Q: The target is a bacterial amino-acid acetyltransferase, or possibly one domain of it: MRRARPEDLPAVLELLEQAALPRRGVEQHLGHFLLEFDGATLVGCAGLEVYGDAGLLRSVAVRPEYRSRGVAGRLVGALLEQARRQGLKSLSLLTTTAEGYFPRYGFARVAREQLPPALYASEEFRGACPEGAVALHLTLG

The starting design is a minibinder of 65 residues: DEEEIRMYKEKAASAQEFVAFARRQLANPNISPRQRAMYEAMLRNFERLRDQYLEELFERQNKRQ

Modelled complex:
């Protein structure tokens, strides 16, 4: 597991396309992505966008053949630690498919209006994420 | 305090890696218009972040005077 380098952009975008996840804005936040490899193969990623002291978790994807091996858990756990080290006060995400997964990390469902307003600048809030997505929120620290 | 200085040095260096990479990609005349737009966005955002981290670093170093 390591932070994304600029050269990783094509592989990350391909993984997200395969997972049917939004690719818009990834290039702008790639430096806050964590990647897991098996040899030279990118097998999973998890992304973080930073807006002041608020973080937006995005782009958690694992190749199908690598699922159920703890890849997502390791990536999300490492992103939480990174967010705490950076002094972020919260993490949030919008999801249509993973509402049941993130409570194990302490995320709770909230109304979108309860999310930090700084996140409204993100591509996901401006329309990259489906309107039916639920908002999850975790206070850090 | 020394931890914060180290952190901002590392963040600035990382942002500069992205700036340098984006500039190399943009120097290639054969990239598609879509690729060009992506690397331009990368360049703009990481230049802004690098400059922001360098300003934070300068401020913290000056508090030691």
């Amino acid at each position: 597991m390591r932070r994304a380098r600029p050269e990783d952009l094509p592989a990350v975008l391909e993984l997200l396309e395969q997972a049917a996840l939004p690719r818009r804005g990834v290039e702008q936040h790639l430096g806050h992505f964590l990647l897991e490899f098996d040899g030279a193969t990118l097998v999973g990623c998890a992304g973080l966008e930073v807006y002041g002291d608020a973080g937006l978790l995005r782009s958690v994807a694992v190749r199908p053949e690598y699922r159920s091996r703890g890849v997502a858990g390791r990536l999300v756990g490492a992103l939480l630690e990174q967010a705490r080290r950076q002094g972020l006060k919260s993490l949030s995400l919008l999801t249509t498919t993973a509402e049941g997964y993130f409570p194990r990390y302490g995320f709770a469902r909230v109304a979108r209006e309860q999310l930090p307003p700084a996140l409204y600048a993100s591509e996901e809030f401006r329309g990259a994420c489906p309107e039916g997505a639920v908002a999850l929120h975790l206070t850090l620290g | 305090d020394e931890e914060e200085i180290r952190m901002y040095k590392e963040k600035a260096a990382s942002a500069q890696e992205f700036v340098a990479f984006a500039r190399r990609q943009l120097a290639n005349p054969n990239i598609s218009p879509r690729q060009r737009a992506m690397y331009e966005a990368m360049l703009r955002n990481f230049e802004r972040l690098r400059d922001q981290y360098l300003e934070e670093l300068f401020e913290r170093q000056n508090k030691r005077q």

A: Every structure and binding outcome here is computed by prediction, and none is measured.

Q: The start has no reliable pose on the target, so Lys11, in the binder's first helix, has no known partner. Hypothetically, would K11R make binding worse or better?

A: Neither, by prediction, so the start remains the running best. Arg11 rests against the target's Gln86, but trading one long, positive side chain for another probably changes little.

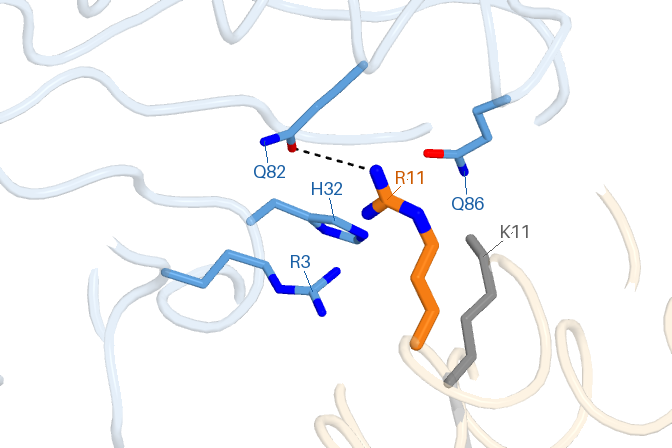
K11R is shown with the old side chain gray, the new one orange, and target residues Arg3, His32, Gln82 and Gln86 blue. Each close-up shows one of several predicted models, with close polar atoms joined by dashes; the text follows the consensus of the predictions, so the two can differ.

Q: The binder's Phe18, in the first helix, and Ala41, in the second, also lack defined contacts. Does the variant with F18M and A41S bind more tightly in the model than the running best?

A: No, it is predicted to bind less tightly. It has no dependable pose either, so contacts cannot explain the decline.

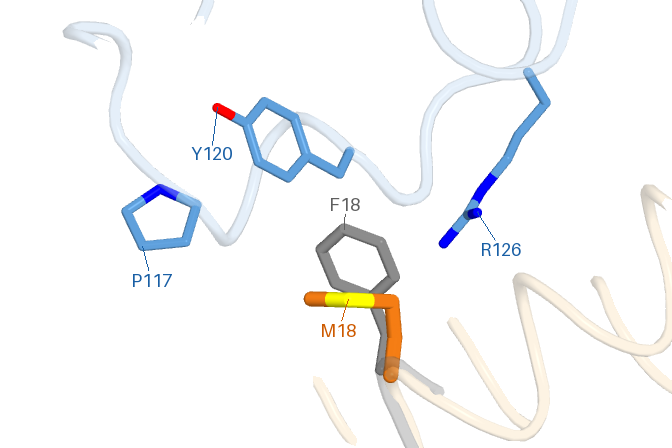
F18M is shown near target Pro117, Tyr120 and Arg126, with the old binder laid onto the new pose.

Q: Do F18N and F21I, replacing two first-helix rings with no known partners, render the binder less effective in the prediction?

A: Yes, it is modelled as less effective. Losing aromatic surface may matter, but its placement remains too uncertain to tell.

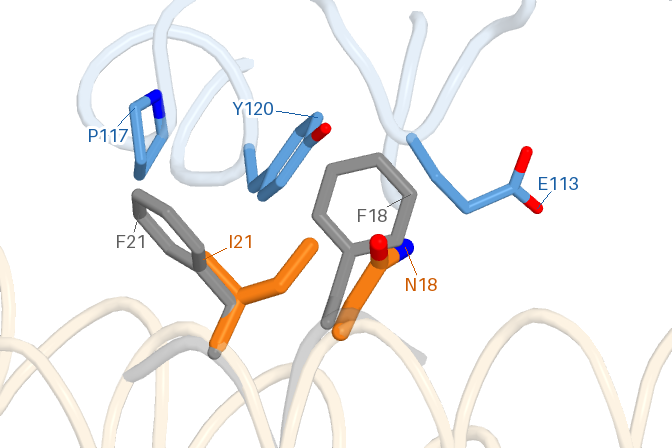
F18N and F21I appear near target Glu113, Pro117 and Tyr120, with the old binder overlaid on the new pose.

Q: Take F21H in the first helix with N45Y, F46V and Y53R in the second, again with no earlier contacts to consult. Do they strengthen predicted binding?

A: No, computed binding gets weaker. No clear pose emerges, and none of the four replacements can be singled out.

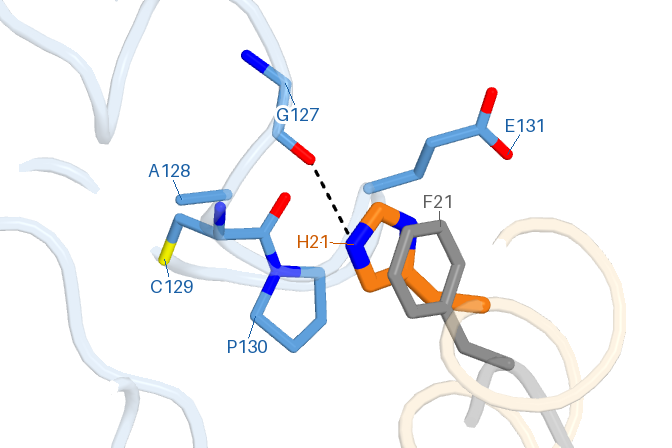
F21H appears beside the target stretch from Gly127 to Glu131, with the old binder overlaid on the new pose.

Q: F18H and M42Q alter one residue in each helix, neither with an established partner. Do they weaken modelled binding?

A: Yes, they are predicted to. Both make a hydrophobic side chain more polar, though without a trustworthy pose the cause stays open.

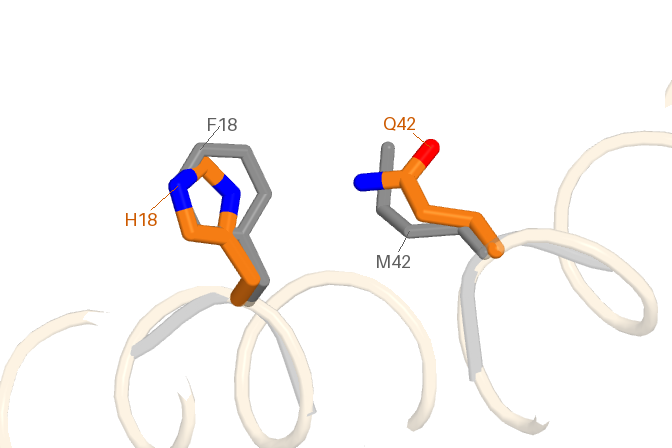
F18H and M42Q are shown with the old binder laid onto the new pose and no target residue near enough to draw.

Q: Hypothetically, would F21R and F46L, removing a ring from each helix of the still unplaced start, make binding worse or better?

A: Worse, in the prediction, and again there are no reliable contacts to explain it. The start is still the running best.

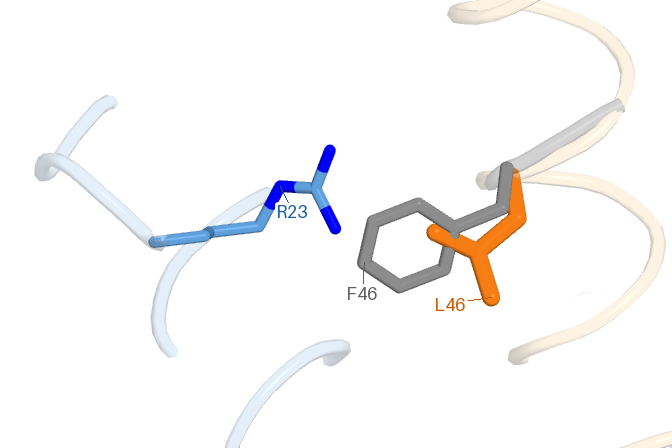
F46L appears near target Arg23, with the old binder overlaid on the new pose.

Q: Back to the binder's Lys11, whose contacts are undefined. Is the K11L variant expected to bind more tightly than the running best?

A: Yes, it is predicted to bind far more tightly, and K11L is carried forward. Leu11 lies against the target's Gln86. Arginine reaches that residue too without helping, so the gain likely comes from having an uncharged, hydrophobic side chain here.

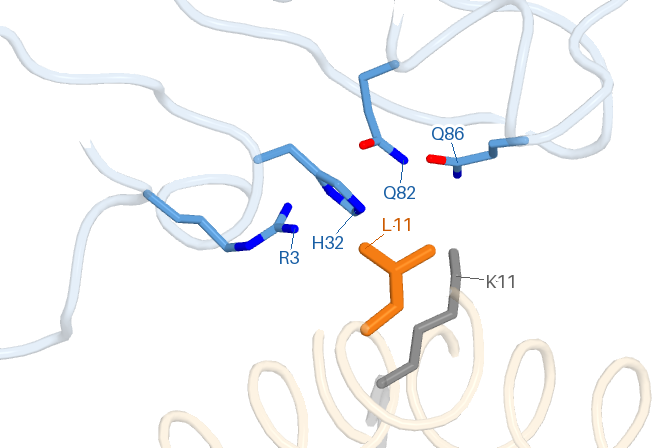
K11L is shown among target Arg3, His32, Gln82 and Gln86.

Q: In the binder's second helix, Leu49 touches target His32 and Val50, while Phe58 has no lasting contact. Do L49H and F58L render the modelled binder less effective?

A: No, it is predicted to be more effective, and both are kept. His49 meets the same two residues, Leu58 has no consistent partner, and the binder's Phe18 picks up target Ala4. A polar ring may suit the neighbouring target histidine, but the replacements cannot be credited separately.

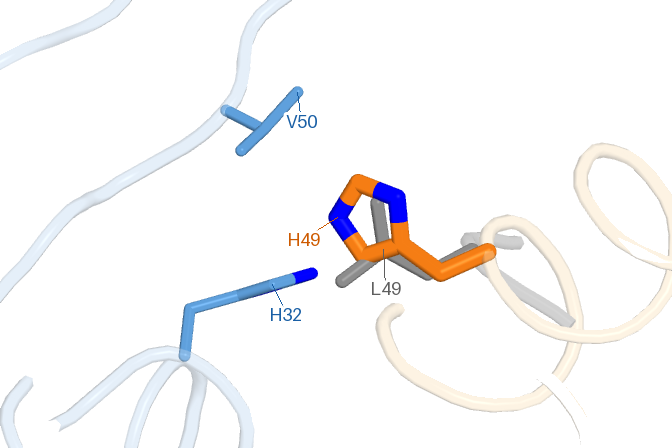
L49H is shown beside target His32 and Val50.

Q: Along that binder helix, Met38 touches target Glu27, Ala41 touches target Gln28, and Asn45 hydrogen-bonds to that glutamine's backbone. Binder Phe46 covers the target's Gln28 through Gly31. Do M38T, A41S, N45Y and F46G strengthen predicted binding?

A: Yes, they strengthen it in the model, and all four join the running best. Thr38 stays on target Glu27, Ser41 hydrogen-bonds to target Glu27 and Gln28, and Tyr45 lies on target Gln28 and His29. Gly46 makes no stable contact. Elsewhere, binder Phe21 gains target Glu7, while binder Phe18 and His49 lose target Ala4 and Val50, respectively. The new hydrogen bonds and tyrosine ring may together outweigh the lost phenylalanine.

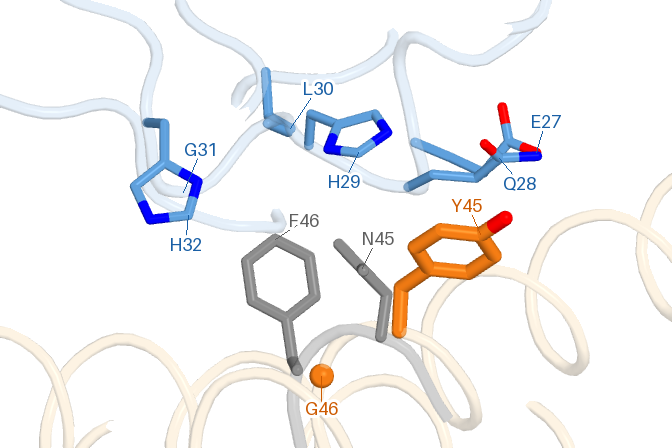
F46G and N45Y are shown along the target stretch from Glu27 to His32.

Q: The binder's Phe18 now nestles against target Arg5, Pro6, Leu30 and Gly31. Does F18D weaken computed binding?

A: Yes, predicted binding is far weaker, and the binder no longer has a reliable pose. A short, charged aspartate probably cannot cover this largely nonpolar patch as a ring does, even with an arginine nearby.

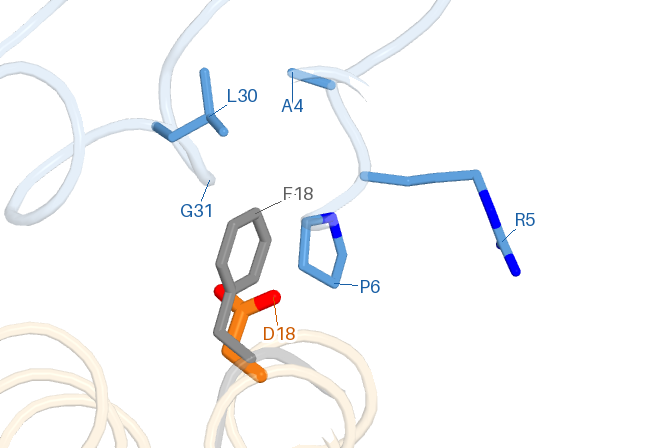
F18D is laid onto the earlier pose, near target Ala4, Arg5, Pro6, Leu30 and Gly31.

Q: Consider F18M, T38S, Y45H and Q61F. Binder Phe18 occupies that patch, Thr38 touches target Glu27, Tyr45 touches target Gln28 and His29, and Gln61, late in the second helix, has no regular partner. Hypothetically, would binding be worse or better?

A: Worse, as modelled. Met18 misses target Gly31, Ser38 only grazes target Glu27, and His45 hydrogen-bonds to target Gln28 but loses His29. Phe61 finds no regular partner, while binder Glu17 adds packing against target Arg5. Smaller side chains at three interface positions plausibly leave a looser fit.

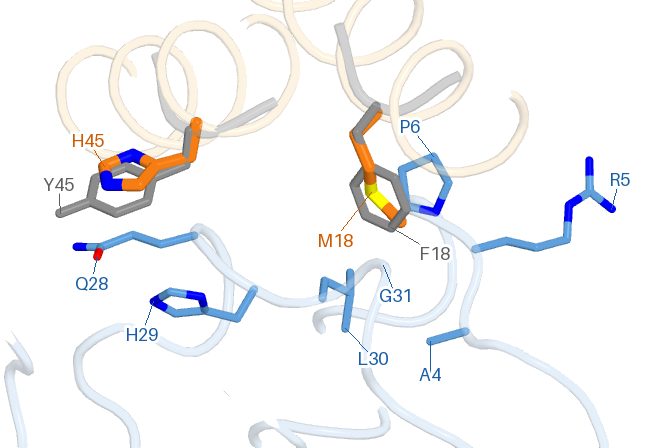
F18M and Y45H are shown with target Ala4 to Pro6 and Gln28 to Gly31.

Q: In the binder, first-helix Tyr8 just brushes target Gln86, Phe18 and Thr38 sit as before, and His49 touches target His29 and His32. Does the variant with Y8F, F18M, T38M and H49L bind more tightly in the model?

A: No, it is predicted to bind less tightly. Phe8 settles on target Gln86, Met38 reaches target Leu9 as well as Glu27, binder Glu3 packs against target Arg85, and binder Glu10 forms a salt bridge with target Arg3. However, Met18 loses target Gly31 and Leu49 loses target His29, and those losses may count for more than the gains.

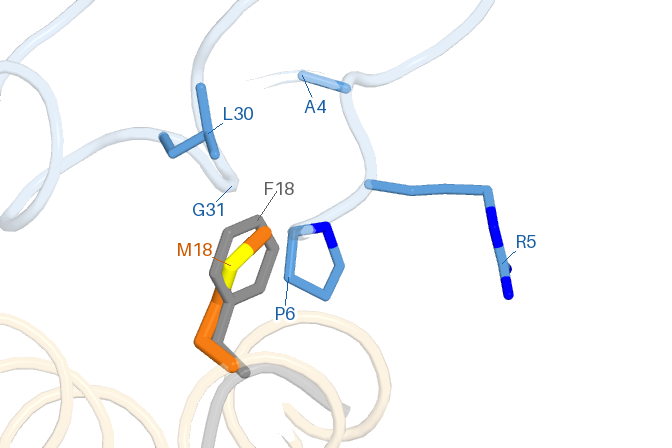
F18M is shown against target Ala4, Arg5, Pro6, Leu30 and Gly31.

Q: The binder's Ser41 hydrogen-bonds to target Glu27 and Gln28. Does S41P render the binder less effective in the prediction?

A: Yes, it is computed to be less effective. Pro41 leans on target Gln28 but makes neither hydrogen bond, although binder Tyr53 adds packing on target Gln86. Proline has no hydroxyl or backbone NH, so it likely costs helix regularity as well as polar contacts.

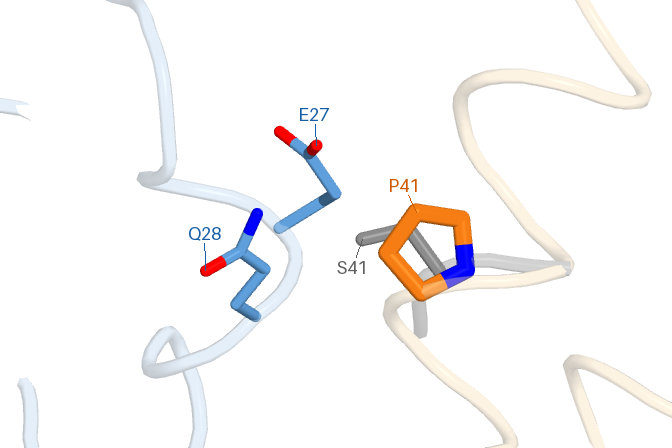
S41P is shown beside target Glu27 and Gln28.

Q: In the binder's first helix, Leu11 touches target Gln86. Binder Glu17 forms a salt bridge with target Arg5, touches Pro6 and sits near the like charge of target Glu7. Do L11Y and E17W strengthen modelled binding?

A: No, predicted binding gets far weaker. Tyr11 spreads over target Arg3, Gln82 and Gln86, and Trp17 lies on target Arg5 and Pro6 without the salt bridge. Binder Glu3 and Glu10 again add contacts with target Arg85 and Arg3. The lost charge pair, the extra bulk or both could be responsible.

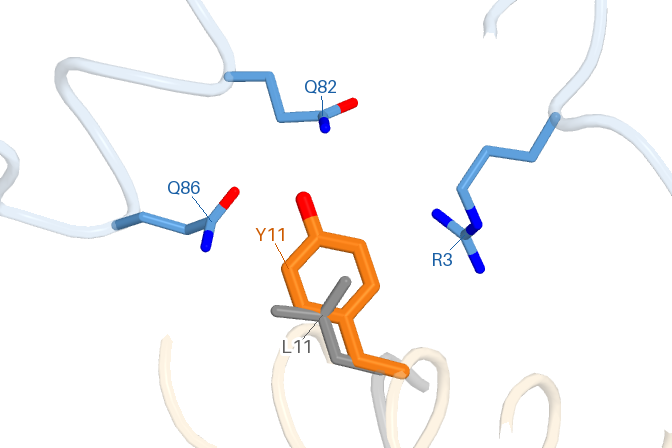
L11Y is shown among target Arg3, Gln82 and Gln86.

Q: Now combine E17W with M42R, Y45L and Y53H. Binder Glu17 pairs with target Arg5, Met42 touches target Glu27, Tyr45 covers target Gln28 and His29, and Tyr53 hydrogen-bonds to target His32 and Gln86. Does this weaken predicted binding?

A: Yes, greatly, according to the model. No credible pose remains, so the cause cannot be located. Removing a salt bridge, hydrogen bonds and packing at once may leave too little to anchor the helices.

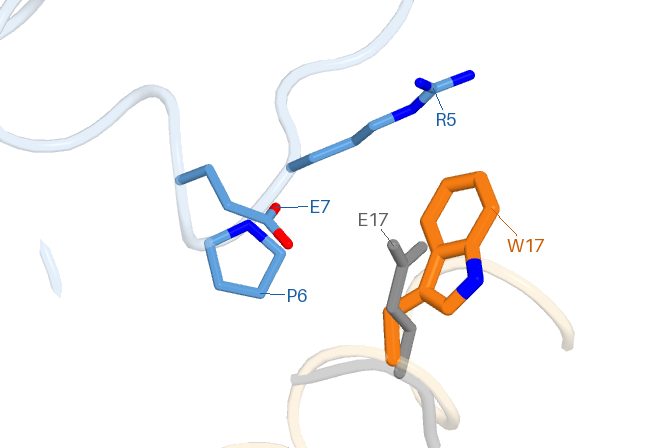
E17W is shown with target Arg5, Pro6 and Glu7.

Q: Binder Tyr8 skims target Gln86, Phe18 fills the patch around target Pro6, second-helix Arg44 has no persistent contact, and Tyr45 covers target Gln28 and His29. Hypothetically, would Y8F, F18M, R44E and Y45F make binding worse or better?

A: Worse, by prediction. Phe8 still only skims target Gln86, and Glu44 stays unengaged. Met18 loses target Gly31 and Phe45 loses target His29, which may outweigh a salt bridge gained between binder Glu10 and target Arg3.

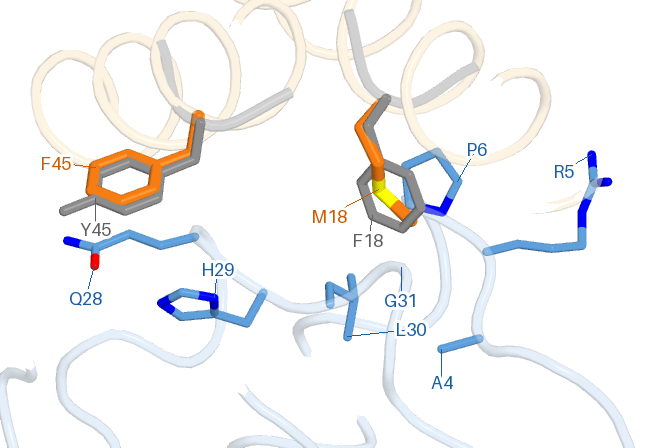
F18M and Y45F are shown with target Ala4 to Pro6 and Gln28 to Gly31.

Q: The binder's Leu11 rests on target Gln86. Is the L11M variant expected to bind more tightly than the running best?

A: No, it is predicted to bind about as tightly, so leucine stays. Met11 keeps that contact, and the salt bridge from binder Glu3 to target Arg85 disappears at little apparent cost. Either medium-sized hydrophobic side chain seems to serve.

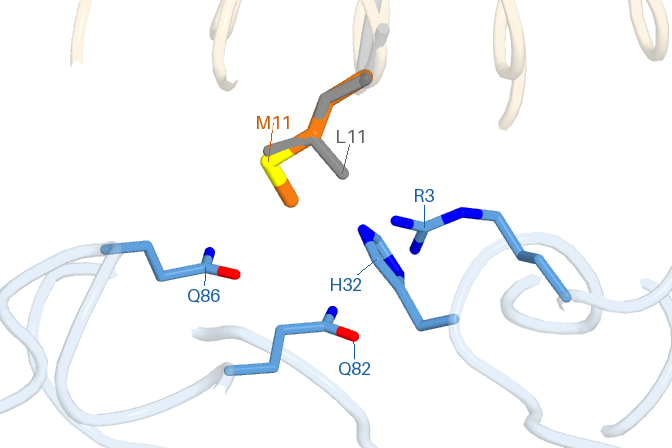
L11M is shown among target Arg3, His32, Gln82 and Gln86.

Q: The binder's first-helix Met7 touches target Arg85 and Gln86, Phe18 holds its patch, Thr38 meets target Glu27, and Tyr53 bridges target His32 and Gln86. Do M7D, F18D, T38Y and Y53Q render the modelled binder less effective?

A: Yes, it is predicted to be far less effective, with no convincing pose. F18D has a similar effect alone and may be sufficient, so this says little about the other three replacements.

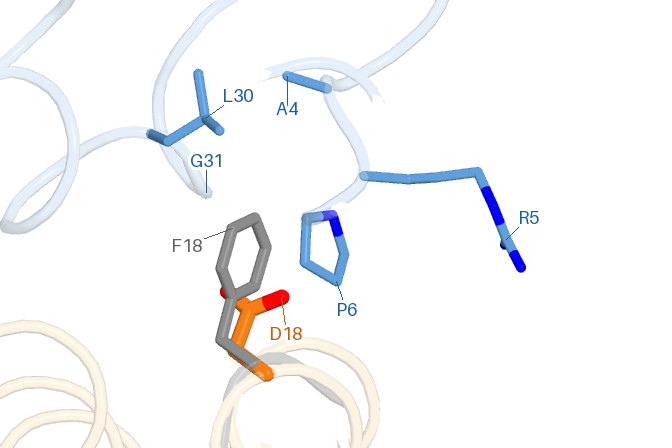
F18D in this variant is laid onto the earlier pose, near target Ala4, Arg5, Pro6, Leu30 and Gly31.

Q: Which design comes out best overall?

A: The one carrying K11L, M38T, A41S, N45Y, F46G, L49H and F58L. It is predicted to bind far better than the start, and its interface is modelled with confidence.

Its sequence is: DEEEIRMYKELAASAQEFVAFARRQLANPNISPRQRATYESMLRYGERHRDQYLEELLERQNKRQ

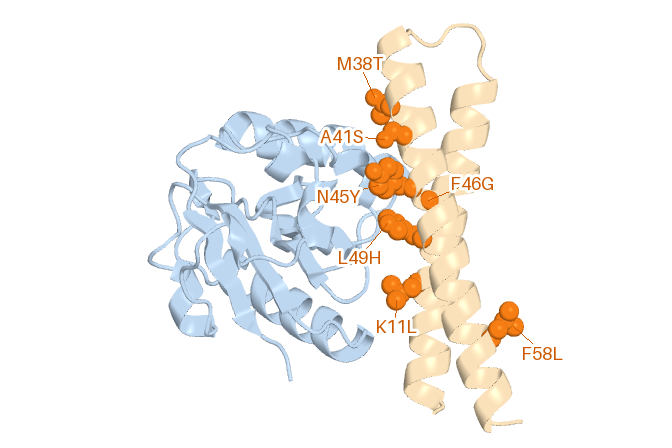
The whole final complex is shown with the target pale blue, the binder pale orange, and side chains that differ from the start as orange spheres.

Q: What does this target want from a binder?

A: On the binder's first helix, the predictions favor leucine or methionine at position 11, against target Gln86, and phenylalanine at 18, across target Arg5, Pro6, Leu30 and Gly31. Single replacements support both choices. Around them, binder Met7 lies on target Arg85 and Gln86, Phe21 lies on target Pro6 and Glu7, and Glu17 pairs with target Arg5. The salt bridge from binder Glu3 to target Arg85 looks more dispensable.

On the second helix, they favor a small hydrogen-bonding residue, Ser41, facing target Glu27 and Gln28, with binder Thr38 and Met42 packed alongside. Polar rings follow: Tyr45 on target Gln28 and His29, His49 on target His29 and His32, and Tyr53 hydrogen-bonded to target His32 and Gln86. Apart from position 41, the evidence on this helix comes from combined replacements and is less certain.

In the binder, the predictions argue against a positive charge at 11, aspartate at 18 and proline at 41. Methionine at 18 and tryptophan at 17 appear only in variants that fare worse, though never alone. Several such variants add contacts, so keeping the central packing and polar pairings seems to matter more than touching more of the target.